Mutating a nanobody against hemerythrin

The target is hemerythrin from Clostridiaceae: MFKWKDEYSCNINEIDNQHKKLLEIGLKLSNIIKDKNDLDHYDEIIEVLRELKEYTIYHFKYEEDLMHRHGYKELNGHRLTHEIFVNKIIEIENKDIDENQQKVTIEILTFIADWIENHILKVDHMYKDFLNEKGVF

The starting nanobody, numbered sequentially rather than by an antibody scheme: EVQLVESGGGLVQPGGSLRLSCAASGYTGSFYLMGWYRQAPGKGREFVAAILWNGWTYYADSVKGRFTISRDNSKNTVYLQMNSLRAEDTAVYYCAAIPDGGPYKLYWGQGTQVTVSS

The two are predicted to dock like this:
Amino acid sequence: MFKWKDEYSCNINEIDNQHKKLLEIGLKLSNIIKDKNDLDHYDEIIEVLRELKEYTIYHFKYEEDLMHRHGYKELNGHRLTHEIFVNKIIEIENKDIDENQQKVTIEILTFIADWIENHILKVDHMYKDFLNEKGVF
Amino acid sequence: EVQLVESGGGLVQPGGSLRLSCAASGYTGSFYLMGWYRQAPGKGREFVAAILWNGWTYYADSVKGRFTISRDNSKNTVYLQMNSLRAEDTAVYYCAAIPDGGPYKLYWGQGTQVTVSS
Repeated sequence: MFKWKDEYSCNINEIDNQHKKLLEIGLKLSNIIKDKNDLDHYDEIIEVLRELKEYTIYHFKYEEDLMHRHGYKELNGHRLTHEIFVNKIIEIENKDIDENQQKVTIEILTFIADWIENHILKVDHMYKDFLNEKGVF
Repeated sequence: EVQLVESGGGLVQPGGSLRLSCAASGYTGSFYLMGWYRQAPGKGREFVAAILWNGWTYYADSVKGRFTISRDNSKNTVYLQMNSLRAEDTAVYYCAAIPDGGPYKLYWGQGTQVTVSS
């Protein structure tokens, strides 16, 4: 969970660096939630979720600008997937999680990990060959 | 090619309910995303609700607690249950979908009119 794999590469250096950073933030969240020696991580979890949200917005803006500049024709569908993820993080951020922290935070981790991997491998890889053919590496 | 057909629109009084349906045809696989947008007269198209491949849902703030999106995978159909309708919900409602396993192309339906008026 949240570990870089060579198959994630879009063969675009800056995109790969940003995907690695997203995975790094996800791993940070995972480590806080799985720490069995501390019962109250609420403030740390909220701070890392904020960090994830902010970096995700930055990363998505970077991807969308790159696709727009080169005329990627499925940009609008890609944007929709981005919009959904950001709004879901905001929803999680605003949810009251203090009563069932362990169960809710594990569900949140699973959602985030599943989404990041699925998005990279399926959706981002759709622009890989297109952008590489345009000379973007 | 995927075709999306909306139904269930109509005229309703404030506080009333409607259920929109969107049936997908021309595609036999699953969907990465299915959802609803709406467009009021003189405004741009705005997001309403979506359901993801893994069953997760999200809603625009303006409809949370009043609208519920759901899906029948056996029929490739998405539903929007709209409760406690208000005049500002008056719009053409569009179904949107992205098939899973392809170029992730966004498809739109033709829209269905929802009018909330006394």

Every structure and outcome here is a model's prediction, not an experimental measurement.

Does G102D favour or disfavour binding relative to the starting design, which serves as the template?

Result: It is predicted to disfavour binding strongly. Binder Gly102, in CDR3, only grazes target Met126, and with aspartate the nanobody cannot be placed reliably. The loop may need glycine's flexibility, or a charge may sit poorly beside methionine. The template stays.

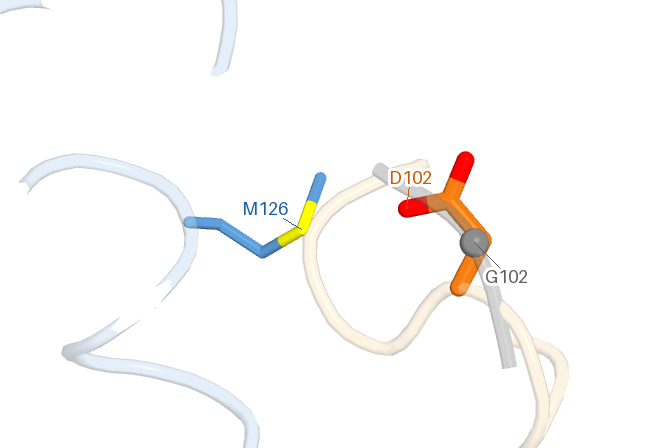
G102D near target Met126, with the old residue gray, the new one orange and the target blue. These views use one predicted model apiece and draw its polar contacts as dashes; a bond that most other predictions lack is treated as absent in the text.

A colleague asks whether W56Y/P103V binds more poorly or more strongly than the template. What is the prediction?

Result: Much weaker binding is predicted. In the template, CDR2 Trp56 rests on target Phe111, while CDR3 Pro103 skims target Tyr72, Glu74 and Met126. The variant has no dependable pose and is dropped. Either the smaller ring or the loss of proline's rigidity could be responsible.

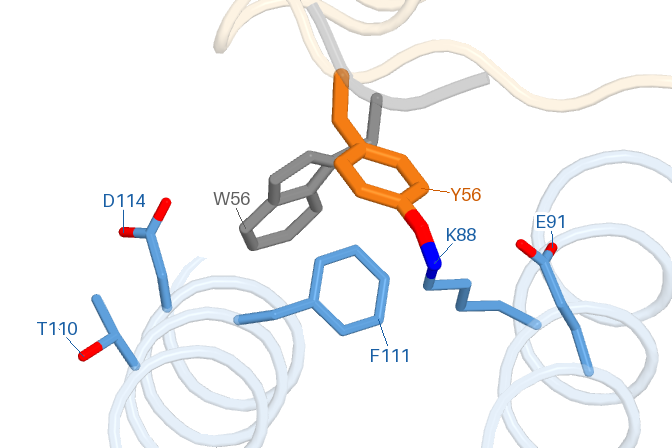
W56Y with target Lys88, Glu91, Thr110, Phe111 and Asp114.

Consider Y32R/D100R/G102R. Does it raise, lower or preserve binding?

Result: It sharply lowers predicted binding. CDR1 Tyr32 normally lies against target Thr81 and Val123, CDR3 Asp100 forms a salt bridge with target Lys122, and binder Gly102 is near target Met126. Arginines could crowd this patch and repel the lysine, though the uncertain pose leaves that an inference. None is kept.

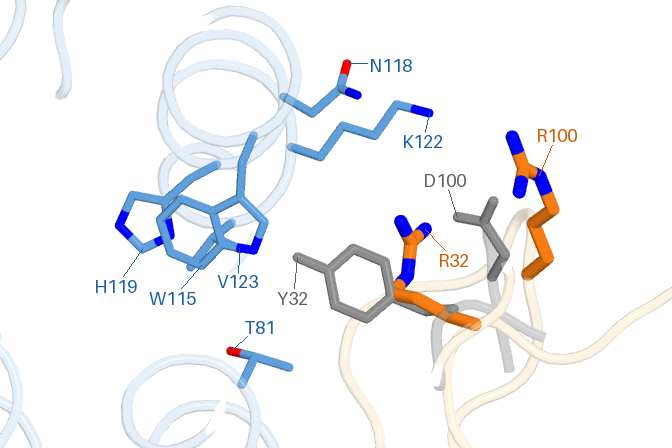
Y32R and D100R near target Thr81, Lys122 and Val123.

What is the expected binding outcome of D100Y relative to the template?

Result: Binding is expected to be severely impaired. Neutral tyrosine cannot replace the salt bridge from binder Asp100 to target Lys122, and no convincing complex emerges. Because this mutation comes alone, it points more directly to that charge pair. Asp100 stays.

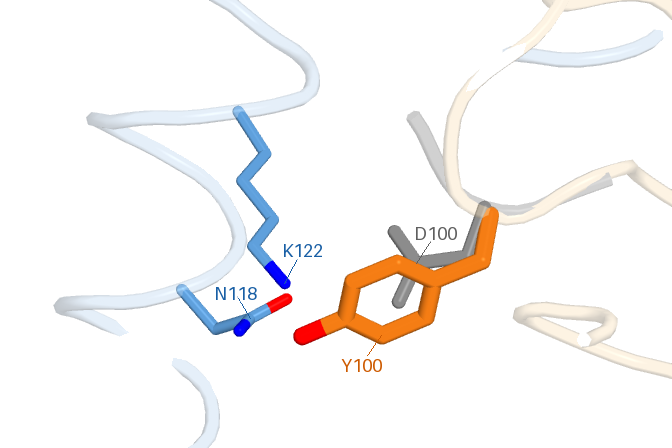
D100Y laid onto the template's pose, beside target Asn118 and Lys122.

Is complex formation favoured or disfavoured by Y104F?

Result: Disfavoured, according to the prediction. CDR3 Tyr104 nestles against target Lys122, Val123 and Met126. Phenylalanine removes only the hydroxyl, yet the pose becomes uncertain. The packing contacts do not explain why, and the template keeps tyrosine.

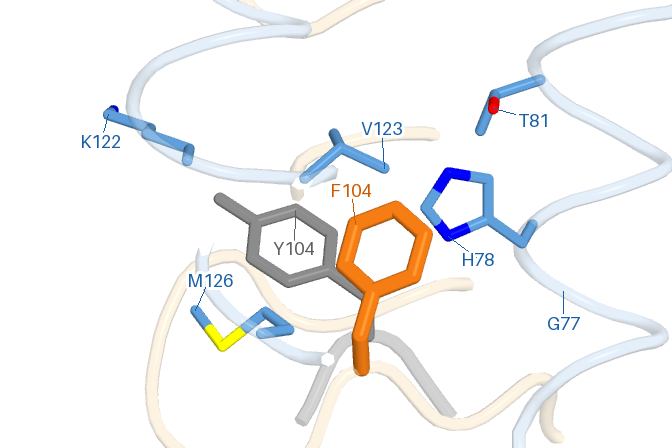
Y104F near target Thr81, Lys122, Val123 and Met126.

Does L33Y/A50P favour or disfavour binding?

Result: It is predicted to favour binding. CDR1 Tyr33 covers target Leu80 and Ile84, as leucine does. In CDR2, Ala50 just reaches target Ile84, while Pro50 makes no consistent contact. Elsewhere, binder Leu52 gains packing with target Phe111, and binder Leu106 with target Leu80. The ring may fill the hydrophobic patch better, or proline may reshape CDR2; this step cannot separate them. The pair enters the template.

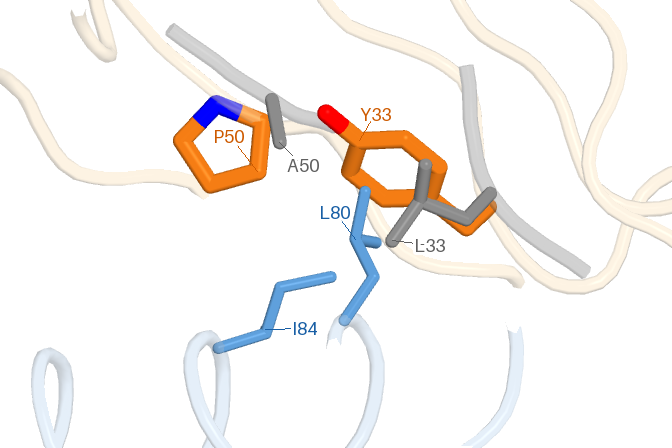
L33Y/A50P with target Leu80 and Ile84.

Would you tell a colleague to expect weaker or stronger binding from Y58H/D100E?

Result: Far weaker binding is expected. CDR2 Tyr58 hydrogen-bonds to the backbone of target Ile84 and packs against that residue, Asn87, Lys88 and Glu91. Histidine has less reach, while glutamate keeps binder Asp100's charge but might misalign the bridge to target Lys122. With no reliable pose, either could be at fault, and both are discarded.

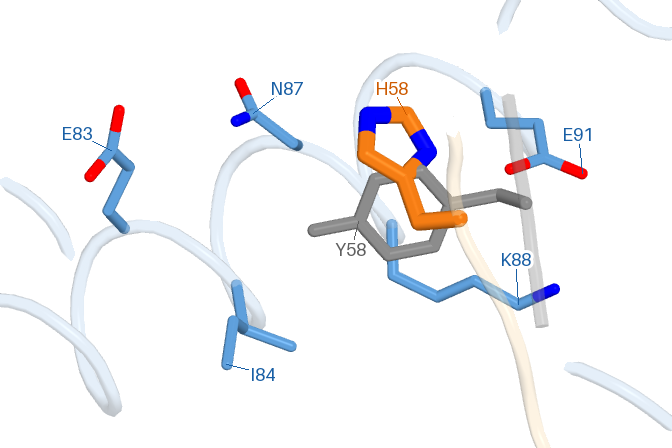
Y58H with target Glu83, Ile84, Asn87, Lys88 and Glu91.

Consider Y33F. Does it raise, lower or preserve binding?

Result: It raises predicted binding. Binder Phe33 retains the packing against target Leu80 and Ile84, and these nonpolar side chains plausibly prefer a ring without a hydroxyl. The gain comes even though framework Tyr37 loses a hydrogen bond to target Glu83. Phe33 is carried forward.

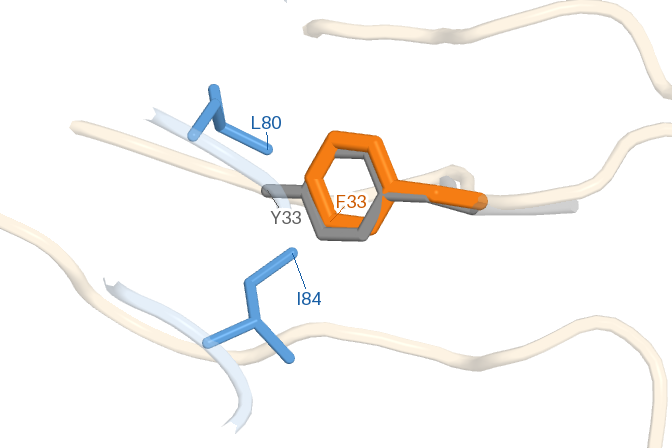
Y33F with target Leu80 and Ile84.

How is W53E/I98T expected to bind relative to the template?

Result: Binding is predicted to be greatly impaired. CDR2 Trp53 spreads across target Asp114, Trp115 and Asn118, and CDR3 Ile98 covers target Gly77. Both replacements shed nonpolar surface, and glutamate could repel Asp114. The variant finds no clear placement, so neither explanation is established. The template stands.

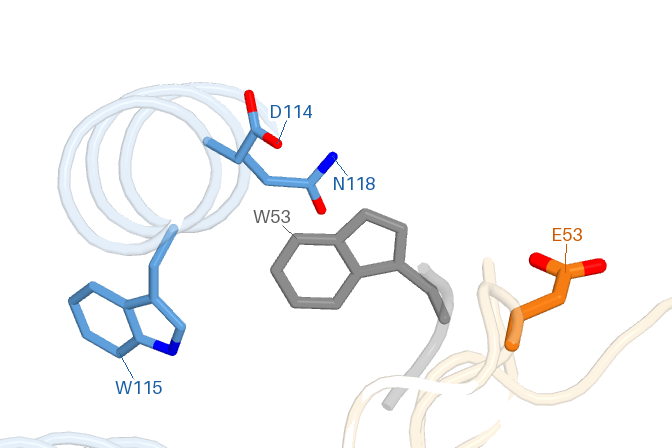
W53E laid onto the template's pose, beside target Asp114, Trp115 and Asn118.

On the present template, is complex formation favoured or disfavoured by Y104F?

Result: Strongly disfavoured in the prediction. Binder Phe104 still meets target Val123 and Met126, but trades contact with Lys122 for Thr81. The hydroxyl may help orient the ring toward the lysine. Tyrosine, now preferred in two backgrounds, is retained.

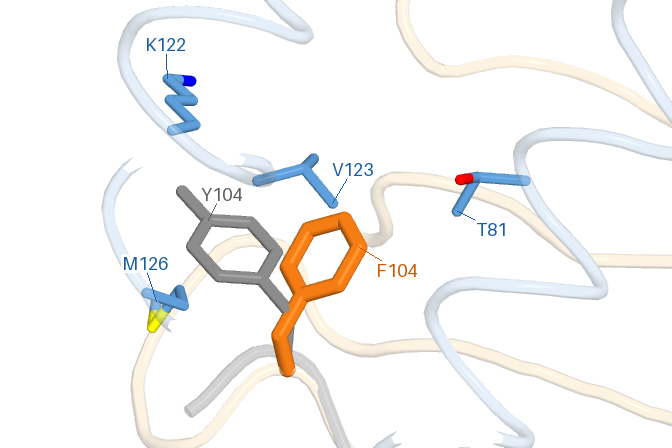
Y104F with target Thr81, Lys122, Val123 and Met126.

Does W56N/Y58W/K105N favour or disfavour binding?

Result: It favours modelled binding. Binder Asn56 keeps tryptophan's contact with target Phe111 but gives up Lys88. Binder Trp58 loses tyrosine's hydrogen bond and its contact with target Asn87, but retains Ile84 and Lys88 and adds Glu91 and Phe111. CDR3 Asn105 only brushes target Glu74, against which lysine packs.

Binder Ile98 also gains target Leu80, while binder Leu52 and Leu106 lose target Ile84 and Gly77, respectively. A tryptophan may span this surface better from position 58 than from 56, but no mutation is tested alone. All three join the template.

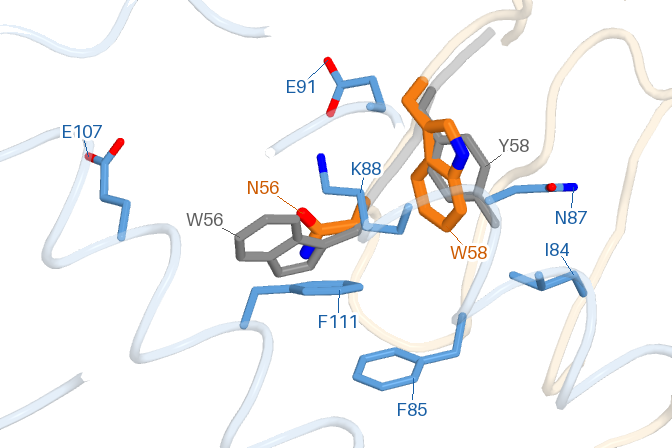
Y58W and W56N near target Ile84, Asn87, Lys88, Glu91 and Phe111.

A colleague wonders whether D100Y weakens or strengthens binding on this template. What is your view?

Result: It is predicted to weaken binding greatly. Binder Tyr100 hydrogen-bonds to target Asn118 and leans on Lys122, but these contacts apparently cannot make up for the lost salt bridge. Aspartate remains.

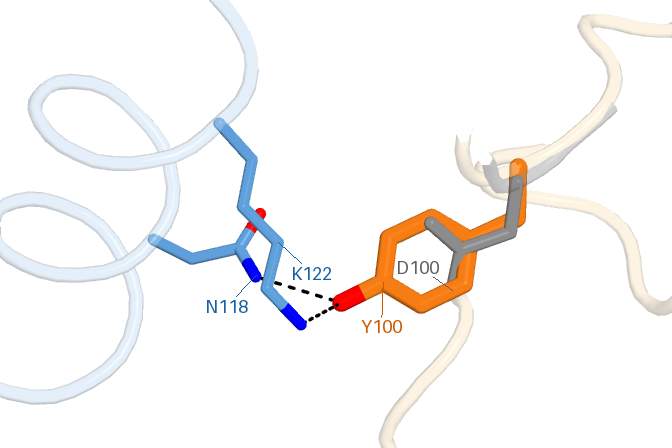
D100Y with target Asn118 and Lys122.

Consider I98Y/Y104I. Does it raise, lower or preserve binding?

Result: It lowers computed binding by a wide margin. Binder Ile98 fits against target Gly77 and Leu80, where tyrosine may be too bulky. Isoleucine may in turn lack binder Tyr104's reach across target Lys122, Val123 and Met126. The swap yields no trustworthy pose and is set aside.

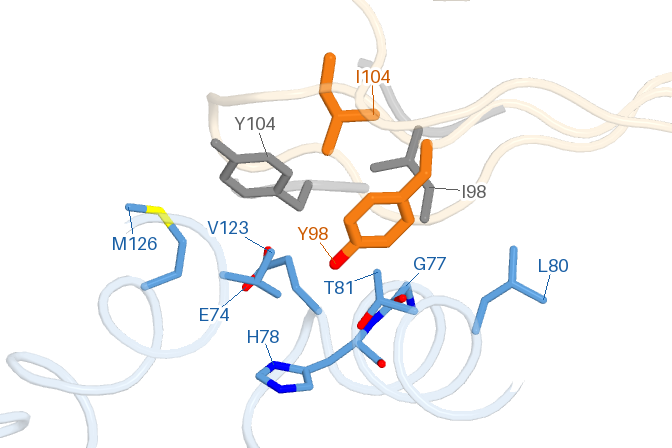
I98Y/Y104I laid onto the template's pose, near target Gly77, Leu80, Val123 and Met126.

What binding outcome is expected for F33M/N56W/P103L?

Result: Binding is predicted to be heavily impaired. Binder Met33 still meets target Leu80 and Ile84, binder Leu103 keeps proline's contact with target Glu74, and binder Trp56 adds target Thr110 to Phe111. Binder Leu106 regains target Gly77, but binder Leu52 and Trp58 lose target Phe111 and Glu91, respectively. Tryptophans at 56 and 58 may crowd each other, though the contacts do not clearly explain so large a drop. The template is unchanged.

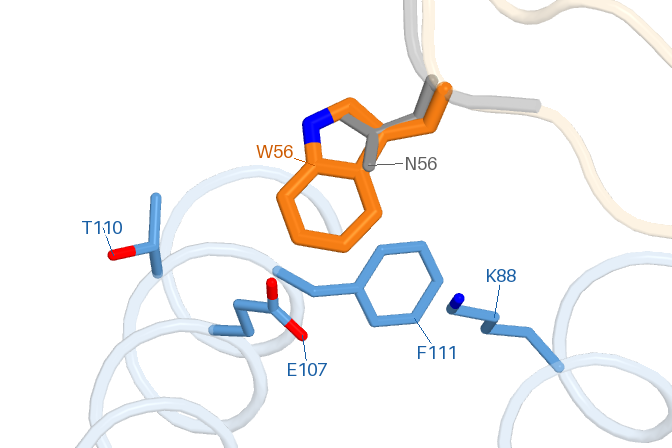
N56W with target Lys88, Glu107, Thr110 and Phe111.

Is complex formation favoured or disfavoured by L106V?

Result: Favoured, according to the prediction. CDR3 Val106 keeps leucine's contacts with target Asn76 and Leu80 and adds Gly77, so the shorter side chain may settle closer to the helix. Binder Ile98 loses target Gly77, and binder Lys64 loses a salt bridge with target Glu91, suggesting that not every charge pair is essential. Val106 enters the template.

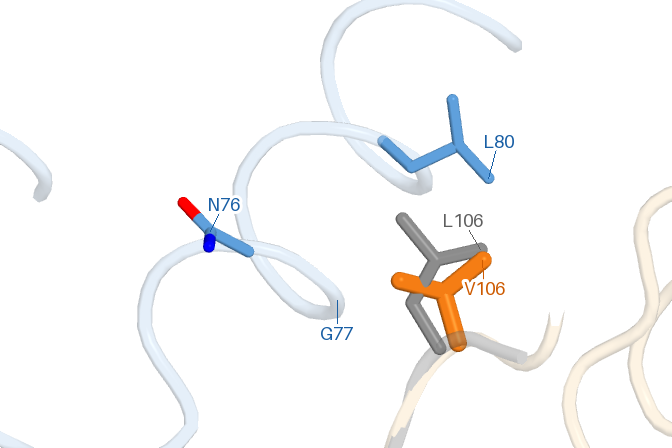
L106V with target Asn76, Gly77 and Leu80.

Does F33L/G102L/Y104A favour or disfavour binding?

Result: It is predicted to disfavour binding strongly. The binder loses the Phe33 ring over target Leu80 and Ile84 and the Tyr104 ring over target Lys122, Val123 and Met126, while binder Leu102 adds bulk near that methionine. Any of these could explain why no settled pose appears, and none is kept.

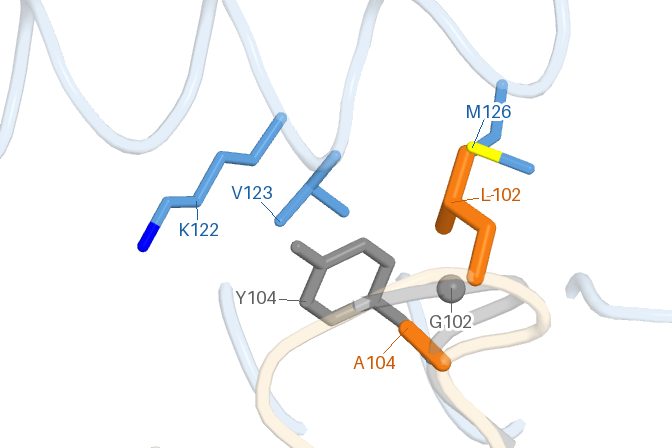
Y104A and G102L laid onto the template's pose, beside target Lys122, Val123 and Met126.

Which design is best overall?

The one carrying L33F/A50P/W56N/Y58W/K105N/L106V is predicted to bind far better than the start, with a confidently modelled interface. Its sequence is: EVQLVESGGGLVQPGGSLRLSCAASGYTGSFYFMGWYRQAPGKGREFVAPILWNGNTWYADSVKGRFTISRDNSKNTVYLQMNSLRAEDTAVYYCAAIPDGGPYNVYWGQGTQVTVSS

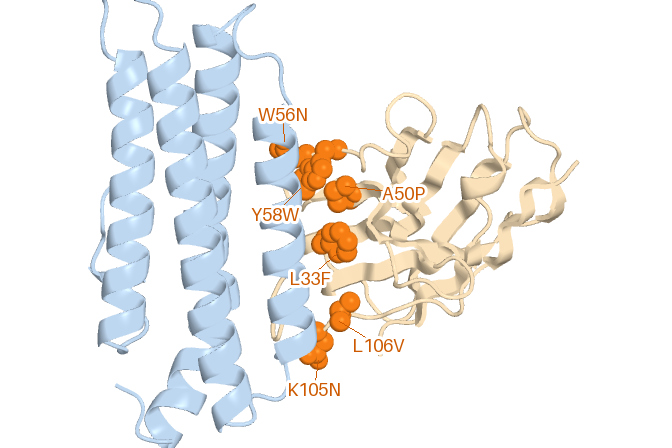
The final complex, with the target pale blue, the binder pale orange and side chains that differ from the start as orange spheres.

What does this target want from a binder?

The predictions favour nonpolar cover for its helices. Target Leu80 and Ile84 take an aromatic ring from binder position 33, preferably phenylalanine, with binder Tyr37, Ile98 and a compact Val106 also gathered around Leu80. In CDR2, Trp58 spans target Ile84, Lys88, Glu91 and Phe111 beside a small Asn56, while Trp53 covers target Asp114, Trp115 and Asn118, although these preferences rest on combined mutations. At target Lys122, the predictions favour the negative charge of binder Asp100 and the packing of binder Tyr104 with its hydroxyl intact.

They disfavour replacing either of those two residues. Every variant that puts a side chain at binder position 102 also fares poorly, as do those that put a charge in place of binder Tyr32 or Trp53.